The target is a putative 3-methyladenine DNA glycosylase from Bacillales, and the starting design is a helical minibinder of 68 residues. All structures and changes in binding described here come from computation, and none has been measured.

Target sequence: MRLEGAFYERDTAAVARELLGCTLVRRTEQGEIRVRLTETEAYKGAEDPASHAHRGVTPRNQLMFGACGVLYVYFIYGMHYCLNIVAHEPGAVGAVLLRGAAPLEGEALIRANRPGVPDKALLNGPGKLAKGLGIGIEWNGRDLLTDGELWVERDPAAPALPWEATPRIGISKGQELLWRFTPKKPG

Starting design: QNLTADEKESYLMDAAMIVDNDLGESPKLEEYYKTIYRLIYEGYAKEIYEKVKAMSDDELKAYLEKNA

Folding the sequences together gives this model.
């Protein structure tokens, strides 16, 4: 089932945790790509020194302050785009960074976008995920609640994933905030 | 150190994210990215990442400019 607005209009960290195990769907002219999200991070507002939104709104980060369920895409010079989903309680600010996924369907399409990489390295980083799905800056601002080419689904038959919370990666501040989420190993 | 190519790429991405987050409003951002990529690629990636992670904004700026 496609995730609805009420799912995203909640605490950013809660949304980040619950996105683990959800399916990100990318429809292309060549077929659908489906990946299971395996690593997410929450970024909030003024209280979060690692967030783009820490010092308030800018032209780049303005989507973080707006409607939930909207994709926020930015470029890290030299290599890659980072995909974020806007999620926060009403009147707040925040987004979930998608850091990793596992392929479910459309692996041949993913490999066409990521030629020559081993299976384990295919989608295990935020830039790799964006490139594997063929998503760049032109996707910034897309509404995942209604878009015909990009959305998130939750499989009602899939069990809830146990999760771990750890410090976020690629930050120099706010490491006491345990807002990086990964599946806990079965056991 | 015996990092895999994947581990080194991960450190490159993570260090670049720190530069973006801390110095992303700088008119010199492109030069900072080039410098951190070179430092990570040419040096011990984990040690450089951990050093950069521990720096304040001003320390990071000075470090990248010194190593430009």
């Amino acid at each position: 089932m496609r995730l609805e607005g009420a799912f995203y209009e909640r605490d950013t960290a809660a949304v980040a945790r619950e996105l683990l195990g959800c399916t990100l769907v990318r429809r292309t002219e060549q077929g659908e790509i489906r990946v299971r999200l395996t690593e997410t991070e929450a970024y909030k507002g003024a209280e979060d020194p690692a967030s783009h939104a820490h010092r308030g709104v800018t032209p780049r980060n303005q989507l973080m302050f707006g409607a939930c369920g909207v994709l926020y895409v930015y470029f890290i010079y030299g290599m890659h785009y980072c995909l974020n989903i806007v999620a926060h309680e009403p009147g707040a600010v925040g987004a979930v960074l998608l850091r990793g996924a596992a392929p479910l369907e459309g692996e041949a399409l993913i490999r066409a976008n990521r030629p020559g990489v081993p299976d384990k390295a295919l989608l295990n980083g935020p830039g790799k995920l964006a490139k594997g799905l063929g998503i760049g800056i032109e996707w910034n601002g897309r509404d995942l609640l209604t878009d015909g080419e990009l959305w998130v689904e939750r499989d009602p038959a899939a069990p809830a994933l146990p999760w771990e919370a750890t410090p976020r990666i690629g930050i120099s501040k706010g490491q006491e905030l345990l807002w990086r989420f990964t599946p806990k190993k079965p056991g | 150190q015996n990092l895999t190519a994947d581990e080194k790429e991960s450190y490159l991405m993570d260090a670049a994210m720190i530069v973006d987050n801390d110095l992303g409003e700088s008119p010199k951002l492109e030069e900072y990215y080039k410098t951190i990529y070179r430092l990570i690629y040419e040096g011990y990636a984990k040690e450089i990442y951990e050093k950069v992670k521990a720096m304040s904004d001003d320390e990071l700026k000075a470090y990248l400019e010194k190593n430009a």

The binder lays its first helix across the target's Ile76, His80 and the loop from Ile169 to Lys173. Its second helix rests on target Tyr77, and its acidic side chains pair with target Arg60, Arg99, Lys128 and Lys173. Each step is compared with the baseline, the best design so far. Residues belong to the binder unless marked as the target's.

The first step puts arginine in place of Tyr33, which packs on target Tyr77, and aspartate in place of Lys53, which grazes target Ile171, Ser172 and Gln175. On a quick pass, the pair seems to hurt predicted binding badly. No reliable pose emerges. Lost aromatic packing could be responsible, but so could the charge reversal.

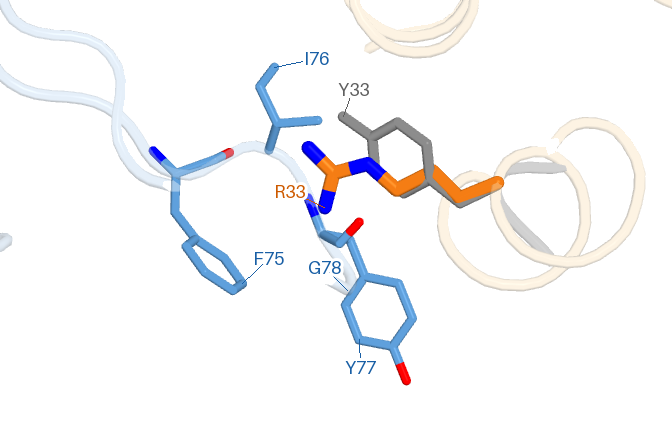
Arginine (new, orange) in place of Tyr33 (old, gray), overlaid on the baseline pose near target Ile76 and Tyr77 (blue). Each close-up shows one of several predicted models, with close polar atoms joined by dashes; a bond that most other predictions lack is treated as absent in the text.

Next comes lysine in place of Met13, which lies against target His80. This mutation renders the binder far less potent in the prediction. The model cannot settle on a complex, probably because a site suited to a greasy side chain now receives a charge that is costly to strip of water.

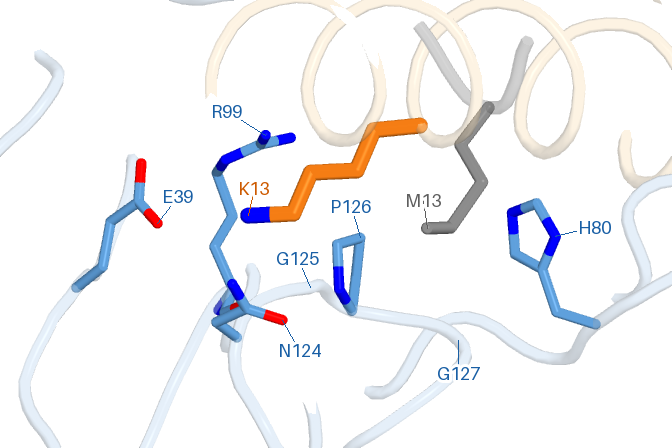
Lysine in place of Met13, overlaid on the baseline pose near target His80 and Arg99.

The third step tries leucine in place of Ala16, which only brushes target Ile76. Predicted affinity improves, and this becomes the baseline. Leu16 packs on target Ile76 and Tyr77, while Met17 gains contact with target Cys82. The larger hydrophobic side chain likely fills space that alanine leaves empty.

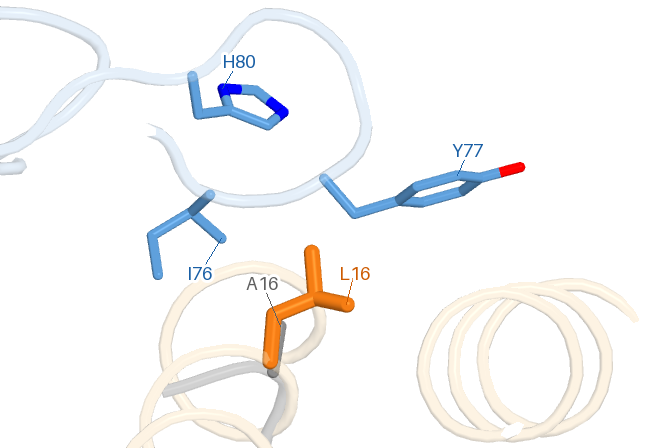
Leucine in place of Ala16, with target Ile76, Tyr77 and His80.

Four mutations follow: leucine in place of Glu9, arginine in place of Ile18, glutamate in place of Asn21 and methionine in place of Glu25. In the baseline, Glu9 pairs with target Arg114 and Ile18 packs on target Gly170 and Ile171. Asn21 lightly touches target Ala50 and His52, as Glu25 does target Thr58. The set is worth a look because it severely impairs modelled binding. With no dependable pose, the lost salt bridge and the charge in Ile18's nonpolar site are only suspects.

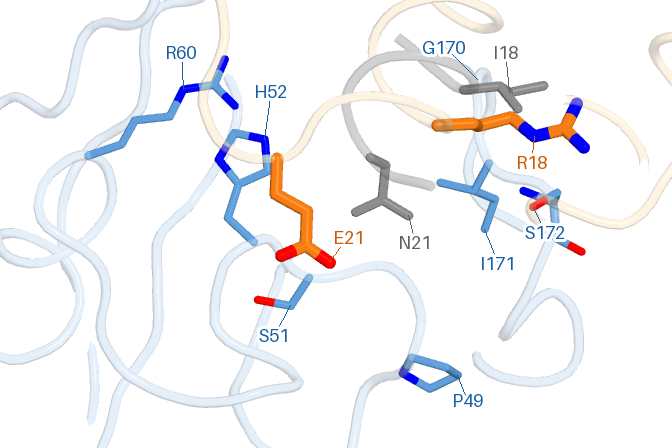
Glutamate in place of Asn21 and arginine in place of Ile18, overlaid on the baseline pose near target His52, Gly170 and Ile171.

The fifth step puts aspartate in place of Ser10, which skims target Lys128, and isoleucine in place of Leu12, which has no steady contact. It adds glutamine in place of Asn21, near target Ala50 and His52, and arginine in place of Lys34, on target Tyr77. This probably leaves the binder holding the target more tightly, by the prediction, and all four are kept. Asp10 forms a salt bridge with target Lys128, though Asp14 loses its own with target Arg99. Gln21 makes only glancing contacts, Arg34 stays on target Tyr77, and Ile12 remains uninvolved. The new charge pair is a plausible cause, but it is never tested alone.

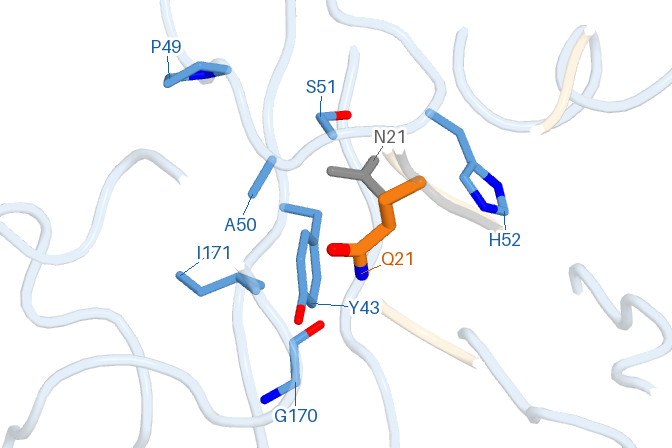
Glutamine in place of Asn21, with target Tyr43, Ala50, His52, Gly170 and Ile171.

Then comes glutamate in place of Pro27, a loop residue with no lasting target contact. Following this mutation, the binder is expected to bind about as tightly as the baseline, which stays. Glu27 does not engage the target either, which likely explains the indifference.

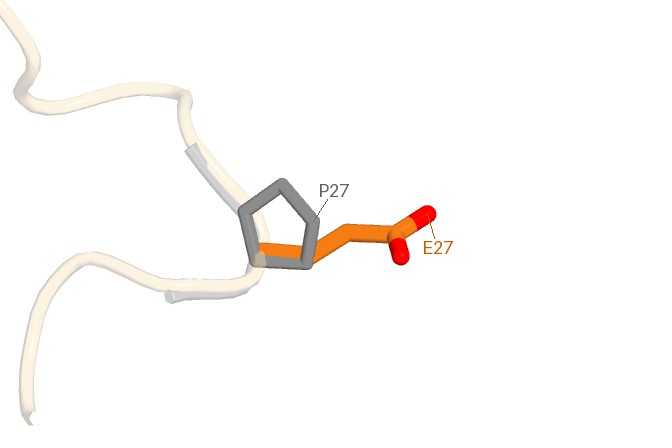
Glutamate in place of Pro27, with no target residue close enough to draw.

The seventh step puts leucine in place of Asp6, which contacts target Ala121 and Lys128, and valine in place of Leu16, on target Ile76 and Tyr77. It also has glutamate in place of Tyr33, on target Tyr77, and phenylalanine in place of Met55, which grazes target Ser172. At first look, predicted binding suffers greatly. No convincing complex forms, perhaps because a salt bridge and two packing contacts are disturbed at once.

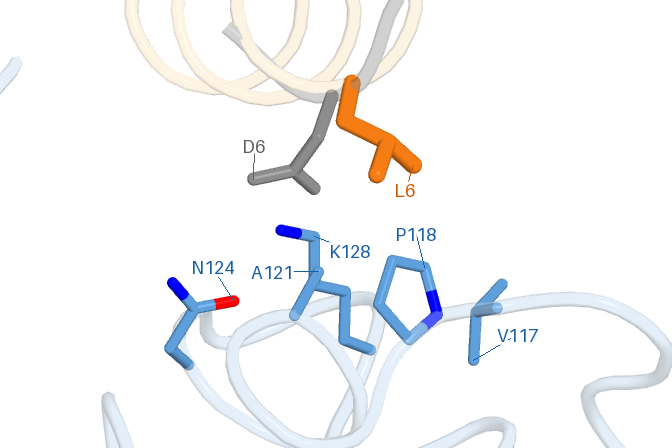
Leucine in place of Asp6, with target Ala121 and Lys128.

The next step pairs tyrosine in place of Leu16, on target Ile76 and Tyr77, with aspartate in place of Glu25, just touching target Thr58. These make the binder more potent in the model, and both enter the baseline. Tyr16 keeps leucine's contacts and reaches target His80, while Asp25 makes no steady contact. Met17 gains packing on target Ile76 and Gly170, and Gln21 hydrogen-bonds to the backbone of target Ser51. The broader ring may help seat the helix, outweighing lost contacts from Asp6, Asp20 and Arg34 to target Ala121, His52 and Tyr77, respectively.

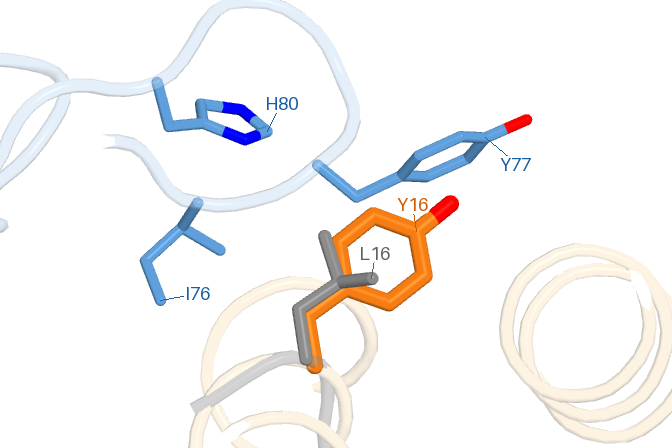
Tyrosine in place of Leu16, with target Ile76, Tyr77 and His80.

The ninth step tests asparagine in place of Asp57, a salt-bridge partner of target Lys173. Computed affinity is essentially unchanged, so aspartate stays. Asn57 hydrogen-bonds to the same lysine, suggesting that a neutral partner suffices here, perhaps because Asp22 already supplies a countercharge.

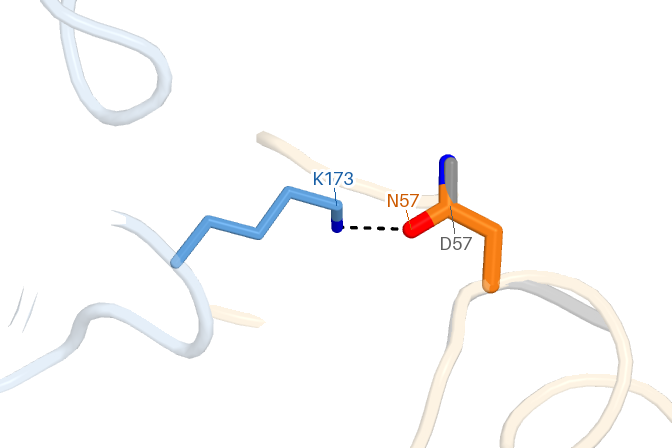
Asparagine in place of Asp57, with target Lys173.

Now phenylalanine goes in place of Tyr16, on target Ile76, Tyr77 and His80, and arginine in place of Tyr49, which hydrogen-bonds to the backbone of target Gly170. The pair merits attention because it sharply weakens predicted binding. Phe16 no longer reaches target His80, Arg49 finds no steady partner, and Gln21 loses its hydrogen bond, although Asp20 and Arg34 regain contacts. Either tyrosine's hydroxyl could matter, and this step cannot separate them.

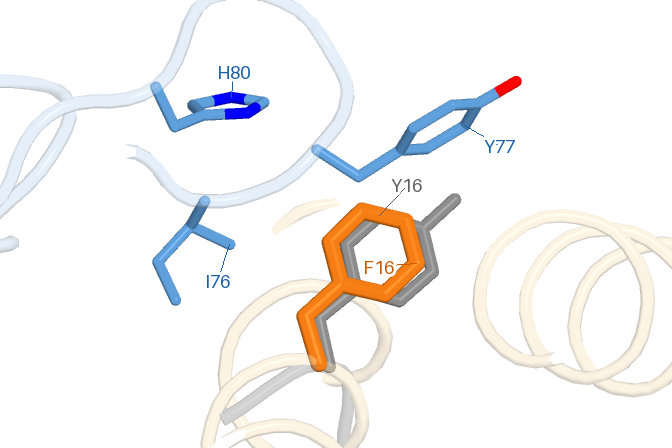
Phenylalanine in place of Tyr16, with target Ile76, Tyr77 and His80.

The eleventh step has serine in place of Asp14, on target Ile169, and glutamine in place of Tyr49, bonded to target Gly170. It adds aspartate in place of Glu30 and arginine in place of Tyr33, both of which lie on target Tyr77. The model suggests that this leaves the binder much less tightly bound. It finds no trustworthy pose, possibly because two separate patches lose support together.

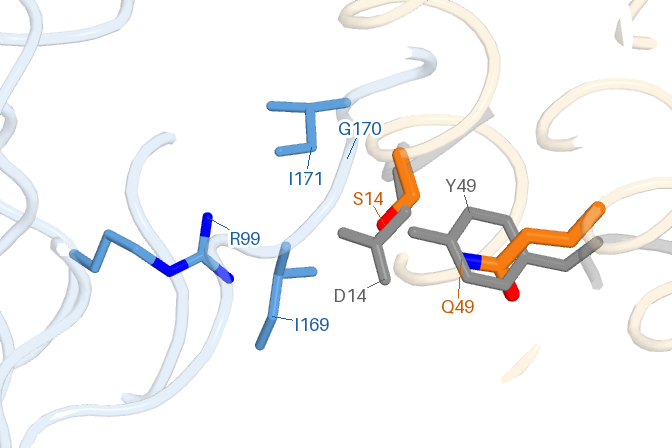
Serine in place of Asp14 and glutamine in place of Tyr49, with target Arg99, Ile169 and Gly170.

Next are asparagine in place of Met13, histidine in place of Asp14, leucine in place of Met17 and valine in place of Tyr33. Both methionines pack on target Ile76, with Met13 also on target His80 and Met17 on target Cys82 and Gly170. Asp14 meets target Ile169, and Tyr33 target Tyr77. After these mutations, the binder is predicted to bind far more weakly than the baseline. Its placement is uncertain, but a polar residue at position 13 may again be a poor fit.

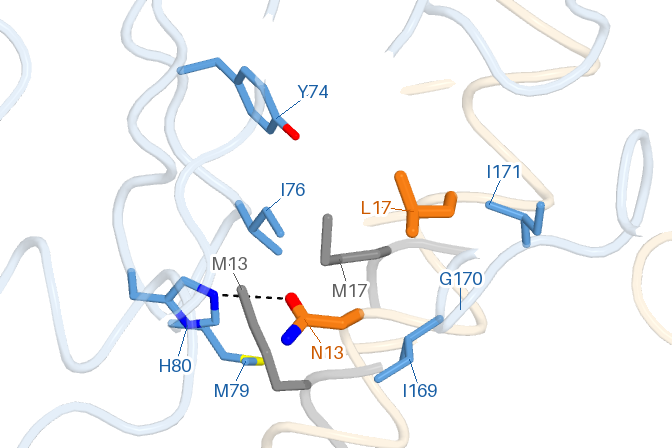
Leucine in place of Met17 and asparagine in place of Met13, with target Ile76, His80 and Gly170.

The thirteenth step puts proline in place of Tyr16, on target Ile76, Tyr77 and His80, and leucine in place of Ile18, on target Gly170 and Ile171. With them come isoleucine in place of Gln21, bonded to target Ser51, and valine in place of Tyr33, on target Tyr77. A quick pass suggests heavy damage to computed binding. No credible pose remains. Proline tends to break helices, making it a likely contributor.

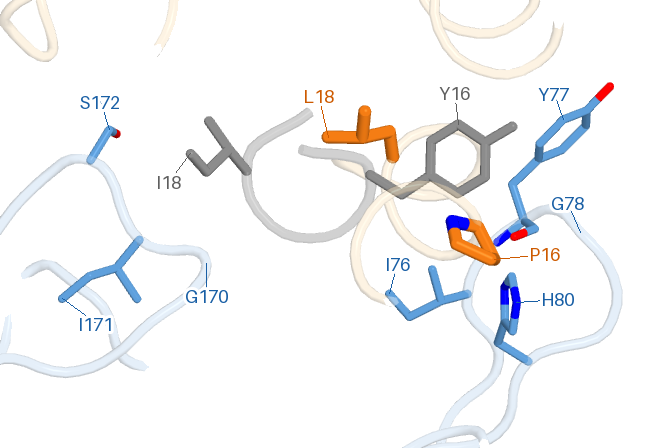
Proline in place of Tyr16 and leucine in place of Ile18, overlaid on the baseline pose near target Ile76, Tyr77 and Ile171.

Another set has leucine in place of Asp14, on target Ile169, and threonine in place of Asp22, which binds target Ser172 and Lys173. It includes alanine in place of Arg34, barely on target Tyr77, and threonine in place of Tyr49, bonded to target Gly170. These render the binder much less potent in the prediction. Leu14 still packs and Thr22 keeps the bond to target Ser172, but the salt bridge goes and Thr49 makes no steady contact. Gln21 and Lys53 also lose hydrogen bonds, so a thinner polar network is a reasonable explanation.

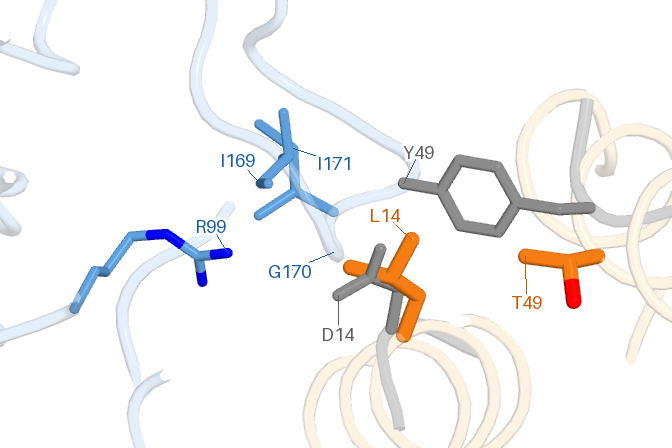
Leucine in place of Asp14 and threonine in place of Tyr49, with target Ile169 and Gly170.

The fifteenth step restores two starting residues: alanine in place of Tyr16, on target Ile76, Tyr77 and His80, and asparagine in place of Gln21, bonded to target Ser51. Predicted affinity is reduced. Ala16 touches only target Tyr77, and Asn21 bonds to the backbone of target Ala50 instead. Other contacts come and go, but the loss fits the earlier benefit of bulk at position 16.

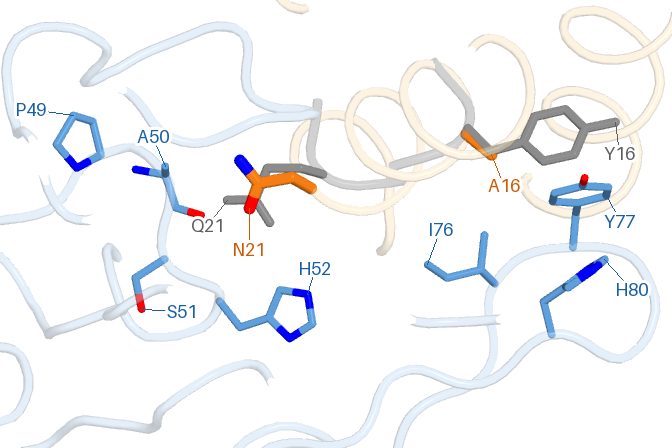
Asparagine in place of Gln21 and alanine in place of Tyr16, with target Ala50, Ser51, Ile76, Tyr77 and His80.

The best design is therefore the one from the eighth step, carrying Asp10, Ile12, Tyr16, Gln21, Asp25 and Arg34. It is predicted to bind far better than the start, with a confidently modelled interface.

Final design: QNLTADEKEDYIMDAYMIVDQDLGDSPKLEEYYRTIYRLIYEGYAKEIYEKVKAMSDDELKAYLEKNA

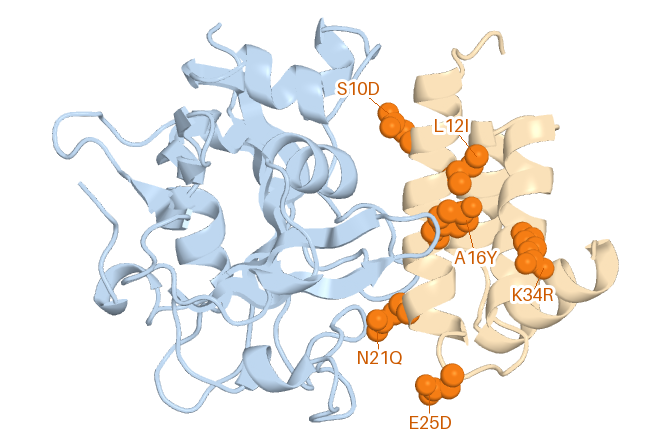
The final complex, with the target pale blue, the binder pale orange and the side chains that differ from the start as orange spheres.

Against this target, the predictions favor a first helix that covers target Ile76, Tyr77 and His80 with large, uncharged side chains. The clearest evidence is for methionine at 13 and bulk at 16, where the best design has tyrosine. Met17 and Ile18 extend this packing to target Gly170 and Ile171. Around it, the favored design sets Asp6 and Asp10 against target Lys128, Asp20 against target Arg60, and Asp22 against target Lys173. Gln21 and Tyr49 bond to the target's backbone, and Tyr33 packs on target Tyr77. Every variant replacing Tyr33 or Tyr49 fares far worse in the model, though always alongside other mutations. Position 27 tolerates glutamate, and position 57 asparagine. The predictions argue against a positive charge at 13 and, less directly, against shrinking position 16, putting proline in the first helix or removing several interface contacts at once.